# Design review: a minibinder for D-alanyl-D-alanine carboxypeptidase

The target was D-alanyl-D-alanine carboxypeptidase from a Cytophagales bacterium, and the binder was a 74-residue minibinder.

Target sequence: MNRQQFLLGFLTIPFYKHFLHETSDELLVLTGKKSPVLHNGLQFSASKAFAAMKKEAHASGIHLHIASAYRSYFRQLSIWNGKYERYRNQGLKGLELIHKINEFSAIPGTSRHHWGTDADVLDLAAMQPKNPLFAPHYVNSGGVYNKLYDWMSKNAPRFDFYETYTKDLTRTGFQFEPWHYSYLPIATEYLAKYNKNISLVNILSPELKGKDLLDEPYFRRYLQKYINGINTKLL

Starting binder sequence: MSRKEIIRQQIQDLIAIRERIVEEAKRSGDGEAAERLQIKLNKAQYLEARLDDPDVQADDLEDIMERLMDAIMD

The two are predicted to dock like this:
Amino acid sequence: MNRQQFLLGFLTIPFYKHFLHETSDELLVLTGKKSPVLHNGLQFSASKAFAAMKKEAHASGIHLHIASAYRSYFRQLSIWNGKYERYRNQGLKGLELIHKINEFSAIPGTSRHHWGTDADVLDLAAMQPKNPLFAPHYVNSGGVYNKLYDWMSKNAPRFDFYETYTKDLTRTGFQFEPWHYSYLPIATEYLAKYNKNISLVNILSPELKGKDLLDEPYFRRYLQKYINGINTKLL
Amino acid sequence: MSRKEIIRQQIQDLIAIRERIVEEAKRSGDGEAAERLQIKLNKAQYLEARLDDPDVQADDLEDIMERLMDAIMD
Repeated sequence: MNRQQFLLGFLTIPFYKHFLHETSDELLVLTGKKSPVLHNGLQFSASKAFAAMKKEAHASGIHLHIASAYRSYFRQLSIWNGKYERYRNQGLKGLELIHKINEFSAIPGTSRHHWGTDADVLDLAAMQPKNPLFAPHYVNSGGVYNKLYDWMSKNAPRFDFYETYTKDLTRTGFQFEPWHYSYLPIATEYLAKYNKNISLVNILSPELKGKDLLDEPYFRRYLQKYINGINTKLL
Repeated sequence: MSRKEIIRQQIQDLIAIRERIVEEAKRSGDGEAAERLQIKLNKAQYLEARLDDPDVQADDLEDIMERLMDAIMD
């Protein structure tokens, strides 16, 4: 290495590492490859609001429990790949298989659970269903989570928690998930940053099953349909 | 016996114990105790439902075991 190559390398490395480090951390958090600071699977203000909501729910005989909150990219990848293999073994293929997974599961790197703003909740005061843990019909009249859903529908907004995937028939995206709530003050900020900064390359990995069916135009349509197909209060 | 099967057996044992305790509280007429104990039974049943989830992962088994130990101490 001559002096000129050494000097050029020296001058560019500090700027590249500094810029990459700051940009990389934000993109890593948005895609679940690095966790934000968490308290019980939620960012601090979301965790504080959830604790207050849990306390008020308890006074009404509802024992709120977080079944799933923060989920890493790698955890989502394991869930995605497991579902991919299960549905492939059932005879599904191509986009039909992908769309089947997308009924309730985000592509790894696109899940709101990566942000520490979202929680799947249930009621431990109720009889616990077996396989599946969650189903939309559990909140129907006579269902194990009917009382929970009624209470959450009336009260969760007072704690800045909003149902993300509503049963509004005009909504695109994931199916109705009465168990899934988002903490609005942080989630709306993160969604805006996500929509501005994330492209397909940020969520790909060698291990992602079905990745050959994805290109940038498909990914843009997916984001609009599924990631932005949510309760309009959370946009 | 696999780790999952060991965990399942311990959860089922806890459920059986708590079913008997809830039934005894109901027979004694102590409705407040029966309700409180029913919630503890529901918590054990939740752990079984987690274990039987077809998407359960190895790290879920560790969390289920930790929560099972908490439930036993409860």

All structures and all changes in binding described here were computed with a structure prediction model; none were measured in the lab.

## 1. Proline in place of Glu48

Proline in place of Glu48, in the binder's second helix, is expected to weaken binding. The starting design stayed the current lead.

Glu48 had rested against the target's Lys130 and formed a salt bridge with it. Proline made no lasting contact with the target. Nearby, the binder's Tyr46 picked up a hydrogen bond to the target's His65, and Asn42 and Ala49 gained contacts with Gln128 and Leu133. Two others disappeared: Asp53 against Leu133, and the salt bridge from Asp59 to Arg75. The likeliest reason for the decline is the lost charge pairing, since proline has nothing to offer a lysine.

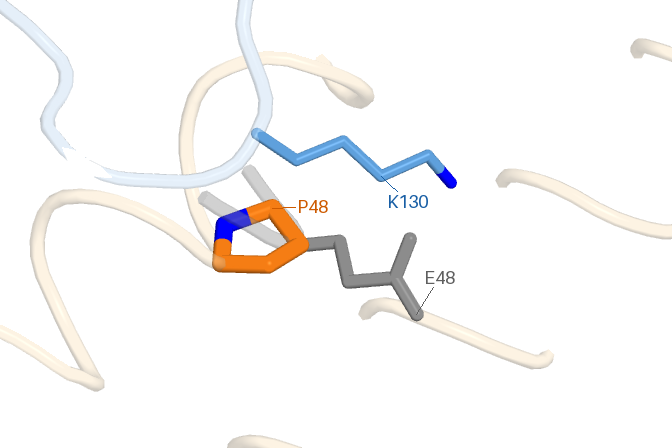
Close-up of proline (orange) in place of the binder's Glu48 (gray), with the target's Lys130 in blue. Each close-up shows one of several predicted models, with close polar atoms joined by dashes; the description keeps to bonds found in a majority of the models.

## 2. Glutamine in place of Asn42

With glutamine in place of Asn42, also in helix 2, the predicted association of this binder with the target seems to deteriorate badly. The mutation was not carried forward.

The side chain of Asn42 had hydrogen-bonded to the target's backbone at Leu124, Ala125 and Ala126, all in one loop. Glutamine kept only the bond at Ala126. The two residues carry the same amide group, but glutamine is one carbon longer. That extra length probably spoiled a close fit, so the right chemistry at the wrong reach was not enough.

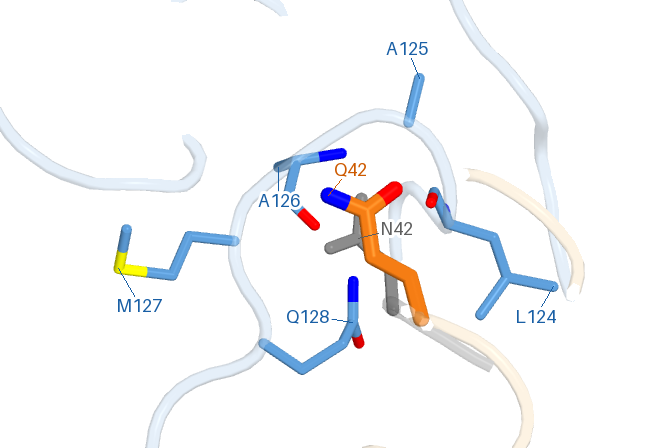
Close-up of glutamine in place of Asn42, with the target's Leu124, Ala125, Ala126, Met127 and Gln128.

## 3. Alanine in place of Lys43

Alanine in place of Lys43 in the binder, when compared with the current lead, produces tighter predicted binding. This mutant became the new lead.

Lys43, in helix 2, had lain along the target's Leu124; alanine was left with only a slight touch there. Elsewhere, Asn42 settled against Ala126, Arg50 hydrogen-bonded to the backbone of Ala67, and the binder's Leu68 reached His65. The contact of Asp53 with Leu133 and the salt bridge from Asp59 to Arg75 were lost. A plausible reading is that a charged lysine was poor company for a greasy leucine, so removing it helped even though contact shrank.

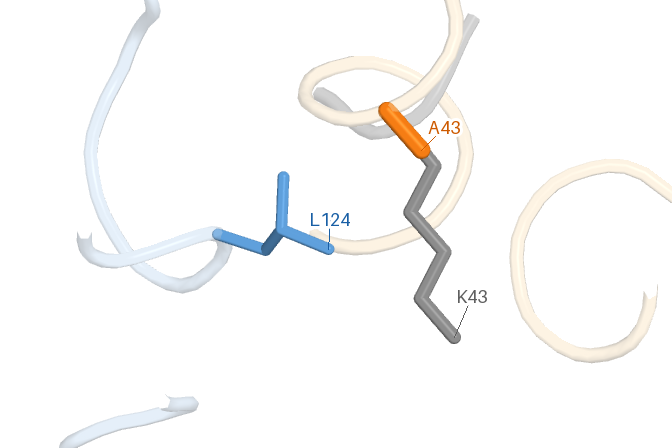
Close-up of alanine in place of Lys43, with the target's Leu124.

## 4. Methionine in place of Arg67

Quick pass on methionine in place of Arg67: it seems binding-neutral by prediction. The alanine-43 mutant remained the lead.

Arg67, in the binder's third helix, had only grazed the target's Asn40 and His65. Methionine sat more firmly against His65. Meanwhile, three helix 2 contacts went missing: Asn42 with Ala126, Gln45 with Gln128, and the hydrogen bond from Arg50 to the backbone of Ala67. The firmer touch and the losses may have offset each other, though the contacts alone cannot settle that.

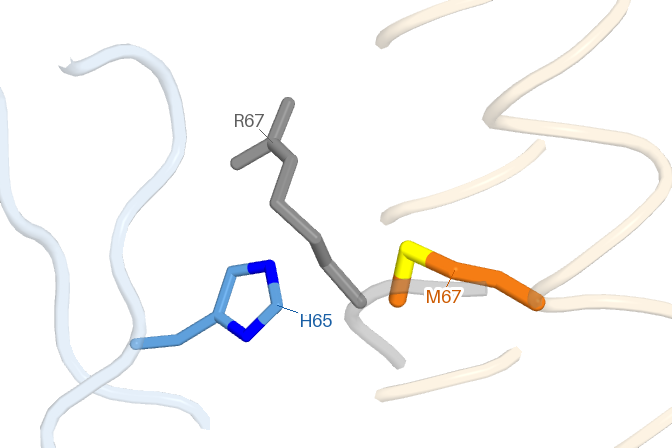
Close-up of methionine in place of Arg67, with the target's His65.

## 5. Phenylalanine in place of Ala43

Phenylalanine in place of Ala43 is expected to improve binding. It was carried forward as the new lead.

This was a second change at position 43, where alanine had left the target's Leu124 almost uncovered. Phenylalanine lay against both Leu124 and His65. The binder's Ile39 also gained contact with Ala125, Gln57 with Ile79, and Asp59 regained its salt bridge with Arg75. In exchange, Asn42 lost its hydrogen bond to the backbone of Ala125 and its contact with Ala126, and Arg50 lost its bond to the backbone of Ala67. The gain fits a large nonpolar side chain covering a nonpolar patch that alanine was too small to fill.

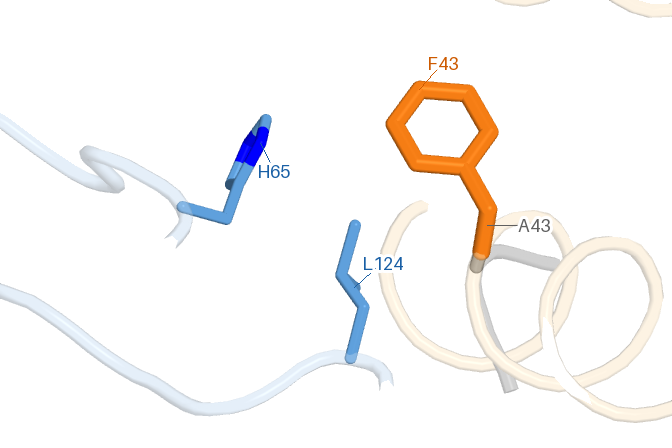
Close-up of phenylalanine in place of Ala43, with the target's His65 and Leu124.

## 6. Leucine in place of Phe43

With leucine in place of Phe43, the association of this binder with the target seems to hold, as far as the model can tell. Phenylalanine was kept in the lead.

Leucine still covered the target's Leu124 but no longer reached His65. Since the loss of that second contact cost nothing noticeable, the aromatic ring was probably not essential here. Nonpolar bulk against Leu124 appears to have been enough.

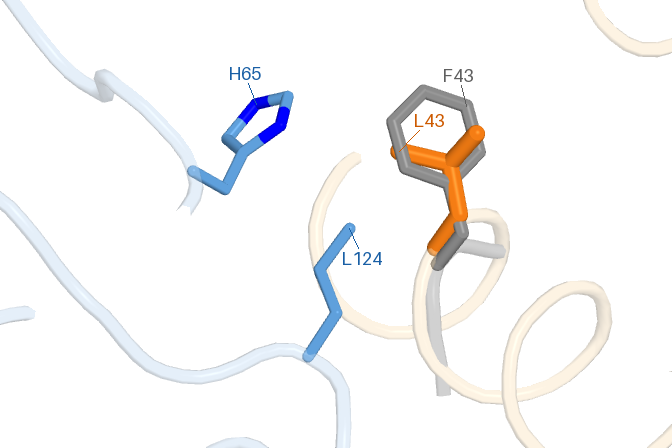
Close-up of leucine in place of Phe43, with the target's His65 and Leu124.

## 7. Alanine in place of Ile39

Alanine in place of Ile39 in the binder, when compared with the current lead, produces much looser predicted binding. The lead was unchanged.

Ile39, in helix 2, had been buried against the target's His63, Leu124 and Ala125. Alanine kept only a faint touch on Leu124. Some polar contacts came back: Asn42 again hydrogen-bonded to the backbone of Ala125 and met Ala126, and Tyr46 bonded to His65. They did not make up the difference. The large drop most likely reflects the nonpolar surface given up when isoleucine was cut back.

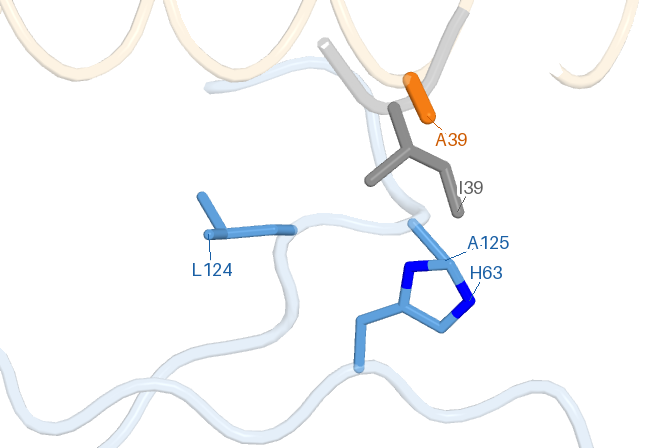
Close-up of alanine in place of Ile39, with the target's His63, Leu124 and Ala125.

## 8. Asparagine in place of Gln45 and glutamate in place of Asp59

Quick pass on asparagine in place of Gln45 together with glutamate in place of Asp59: the pair seems to help predicted binding. The double mutant became the new lead.

In helix 2, position 45 touched the target's Gln128 both before and after the change. In helix 3, Asp59 had formed a salt bridge with Arg75; glutamate kept it and also lay against the arginine. Glutamate's longer side chain may account for that added contact, but the two mutations arrived together, so the improvement cannot be assigned to either one.

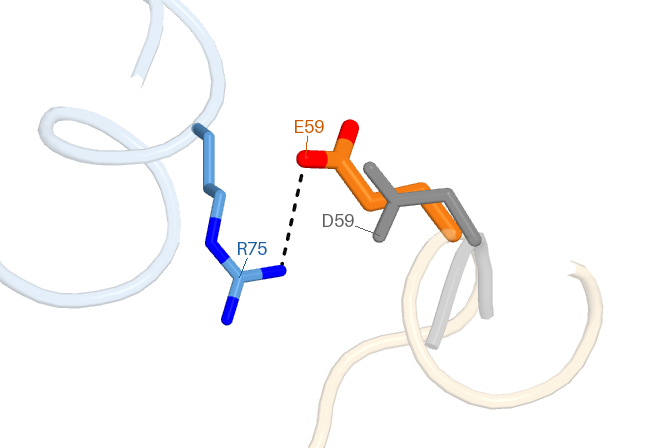
Close-up of glutamate in place of Asp59, with the target's Arg75.

## 9. Histidine in place of Ala58

Histidine in place of Ala58 is expected to leave binding as is. The lead stayed as it was.

Position 58, in helix 3, had no lasting contact with the target as alanine and gained none as histidine. The new side chain is larger and more polar, but with no target residue close by, those properties probably had little to act on.

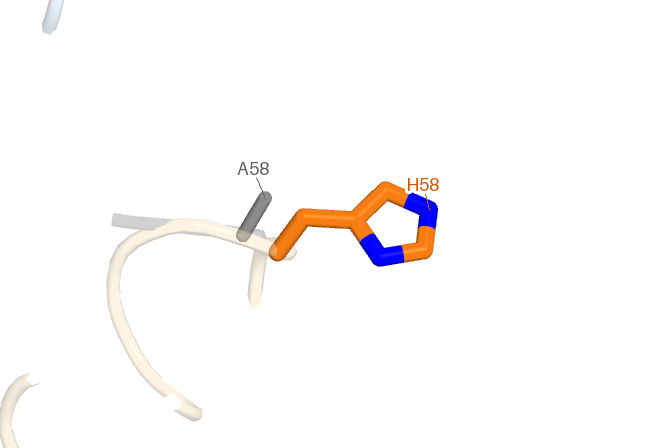
Close-up of histidine in place of Ala58, with no target residue near enough to be drawn.

## 10. Tyrosine in place of Glu35 and alanine in place of Arg50

With tyrosine in place of Glu35 and alanine in place of Arg50, the predicted association of this binder with the target seems to deteriorate. Neither mutation was kept.

Both positions lie in helix 2. Glu35 had not engaged the target, while tyrosine brushed Gly61 and Ala125. Arg50 had made a marginal contact with Leu133, and alanine made much the same one. Nothing was visibly lost, so these contacts do not explain the decline, and the pair leaves open which mutation was responsible.

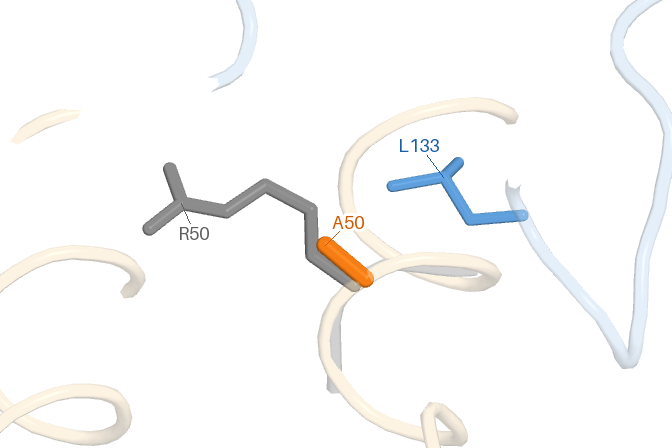
Close-up of alanine in place of Arg50, with the target's Leu133.

## 11. Aspartate in place of Glu59

Aspartate in place of Glu59 in the binder, when compared with the current lead, produces equivalent predicted binding. Glutamate remained in the lead.

This restored the original residue at position 59 while leaving Asn45 in place. Glutamate's salt bridge and packing with the target's Arg75 both vanished, and the shorter aspartate made no lasting contact. The prediction barely registered the loss, which suggests that this charge pair contributed little on its own.

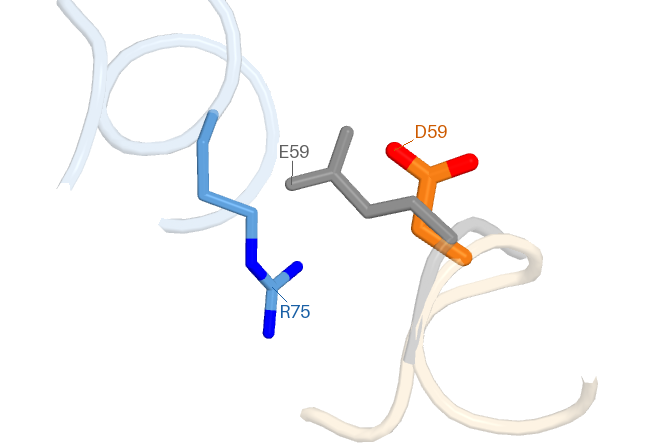
Close-up of aspartate in place of Glu59, with the target's Arg75.

## 12. Glutamate in place of Asp63

Quick pass on glutamate in place of Asp63: it seems binding-neutral by prediction. The lead did not change.

Asp63, in helix 3, had no lasting contact with the target, and neither did glutamate. The mutation kept the negative charge and added one carbon of length, a small change at a position that was probably too remote to matter.

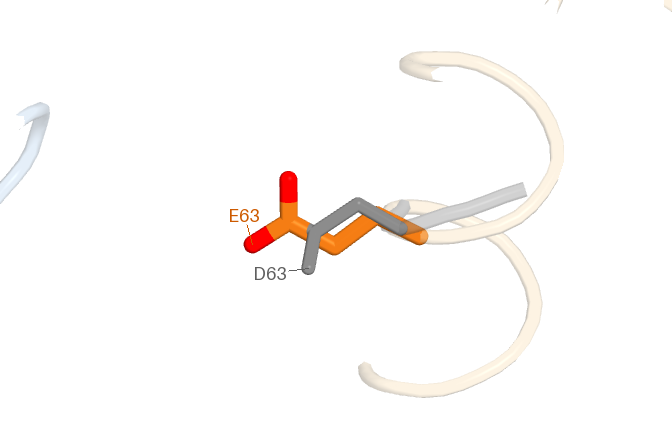
Close-up of glutamate in place of Asp63, with no target residue near enough to be drawn.

## 13. Lysine in place of Asn45 and glutamine in place of Glu59

Lysine in place of Asn45 together with glutamine in place of Glu59 is expected to leave binding as is. The lead kept asparagine and glutamate.

Lysine still lay against the target's Gln128, as asparagine had. Glutamine, being uncharged, gave up the salt bridge with Arg75 but stayed in contact with it. Asn42 gained a contact with Gln128, while Ala49 lost its contact with Lys130. The outcome is consistent with both positions tolerating different polar side chains, although a small gain at one could have hidden a small loss at the other.

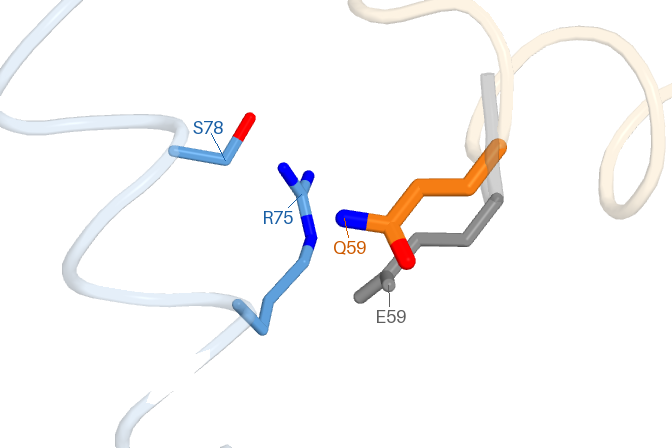
Close-up of glutamine in place of Glu59, with the target's Arg75 and Ser78.

## 14. Aspartate in place of Ala49

With aspartate in place of Ala49, the predicted association of this binder with the target seems to deteriorate sharply. The mutation was dropped.

Judged locally, this helix 2 mutant gained contacts. Ala49 had touched only Lys130; aspartate kept that, added Leu133, and hydrogen-bonded to the backbone of Asn131. The cost appeared elsewhere on the helix, where Ile39 lost its hold on Leu124 and Ala125. The new polar contacts probably could not repay that lost nonpolar packing.

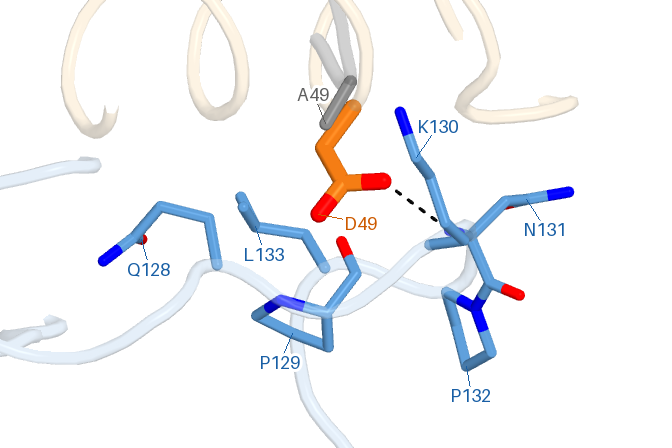
Close-up of aspartate in place of Ala49, with the target's Gln128, Pro129, Lys130, Asn131, Pro132 and Leu133.

## 15. Methionine in place of Tyr46

Methionine in place of Tyr46 in the binder, when compared with the current lead, produces looser predicted binding. Tyrosine was retained.

Tyr46, in helix 2, had touched the target's His65, Ala67, Leu122, Gln128 and Leu133. Methionine kept all of these except Ala67. With so little contact lost, the decline may owe something to the missing aromatic ring, which a flexible methionine replaces poorly.

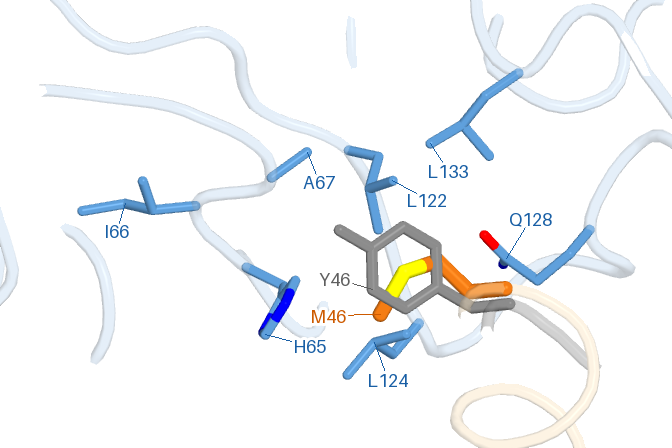
Close-up of methionine in place of Tyr46, with the target's His65, Ile66, Ala67, Leu122, Leu124, Gln128 and Leu133.

## The final design

The best design overall was the lead established in the eighth trial, with phenylalanine at 43, asparagine at 45 and glutamate at 59. Its predicted binding was far better than that of the starting design.

Final binder sequence: MSRKEIIRQQIQDLIAIRERIVEEAKRSGDGEAAERLQIKLNFANYLEARLDDPDVQAEDLEDIMERLMDAIMD

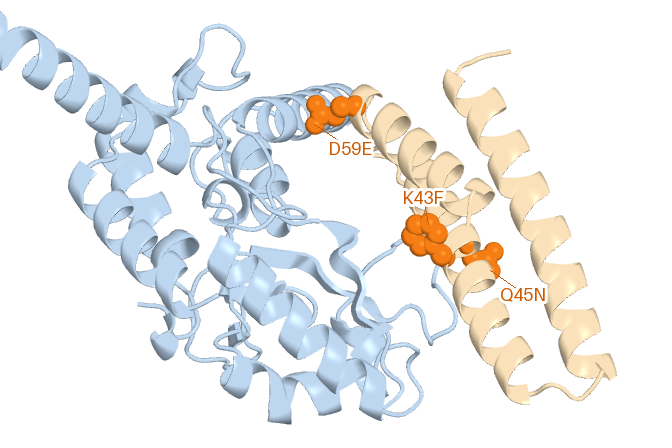
The whole final complex, with the target in pale blue, the binder in pale orange and the side chains that differ from the start as orange spheres.

## What this target wants from a binder

The predictions favor a binder whose second helix sets a nonpolar core against the target's His63, His65, Leu122 and Leu124. Position 39 needs a bulky nonpolar side chain; trimming isoleucine to alanine was among the most damaging changes. Position 43 also favors nonpolar bulk. Phenylalanine and leucine scored alike, alanine was weaker, and lysine weaker still. Position 46 favors tyrosine over methionine.

Polar groups matter where they fit closely. Asparagine at 42 suits the backbone of the Leu124 to Ala126 loop, and glutamine is a poor substitute. An acid at 48 suits Lys130, and proline should be avoided there. Position 49 favors small alanine; aspartate made more local contacts yet fared much worse.

Other positions are more forgiving. At 59, aspartate did as well as glutamate, and glutamine was tolerated when paired with lysine at 45. The benefit of asparagine at 45 remains unproven, because it arrived together with glutamate at 59. Changes at 58 and 63, away from the target, made no clear difference. The binder's Asp55, paired with the target's Lys83 and Arg86, and Asp60, paired with Arg75, were never varied. Keeping them is reasonable, but their importance is untested even in prediction.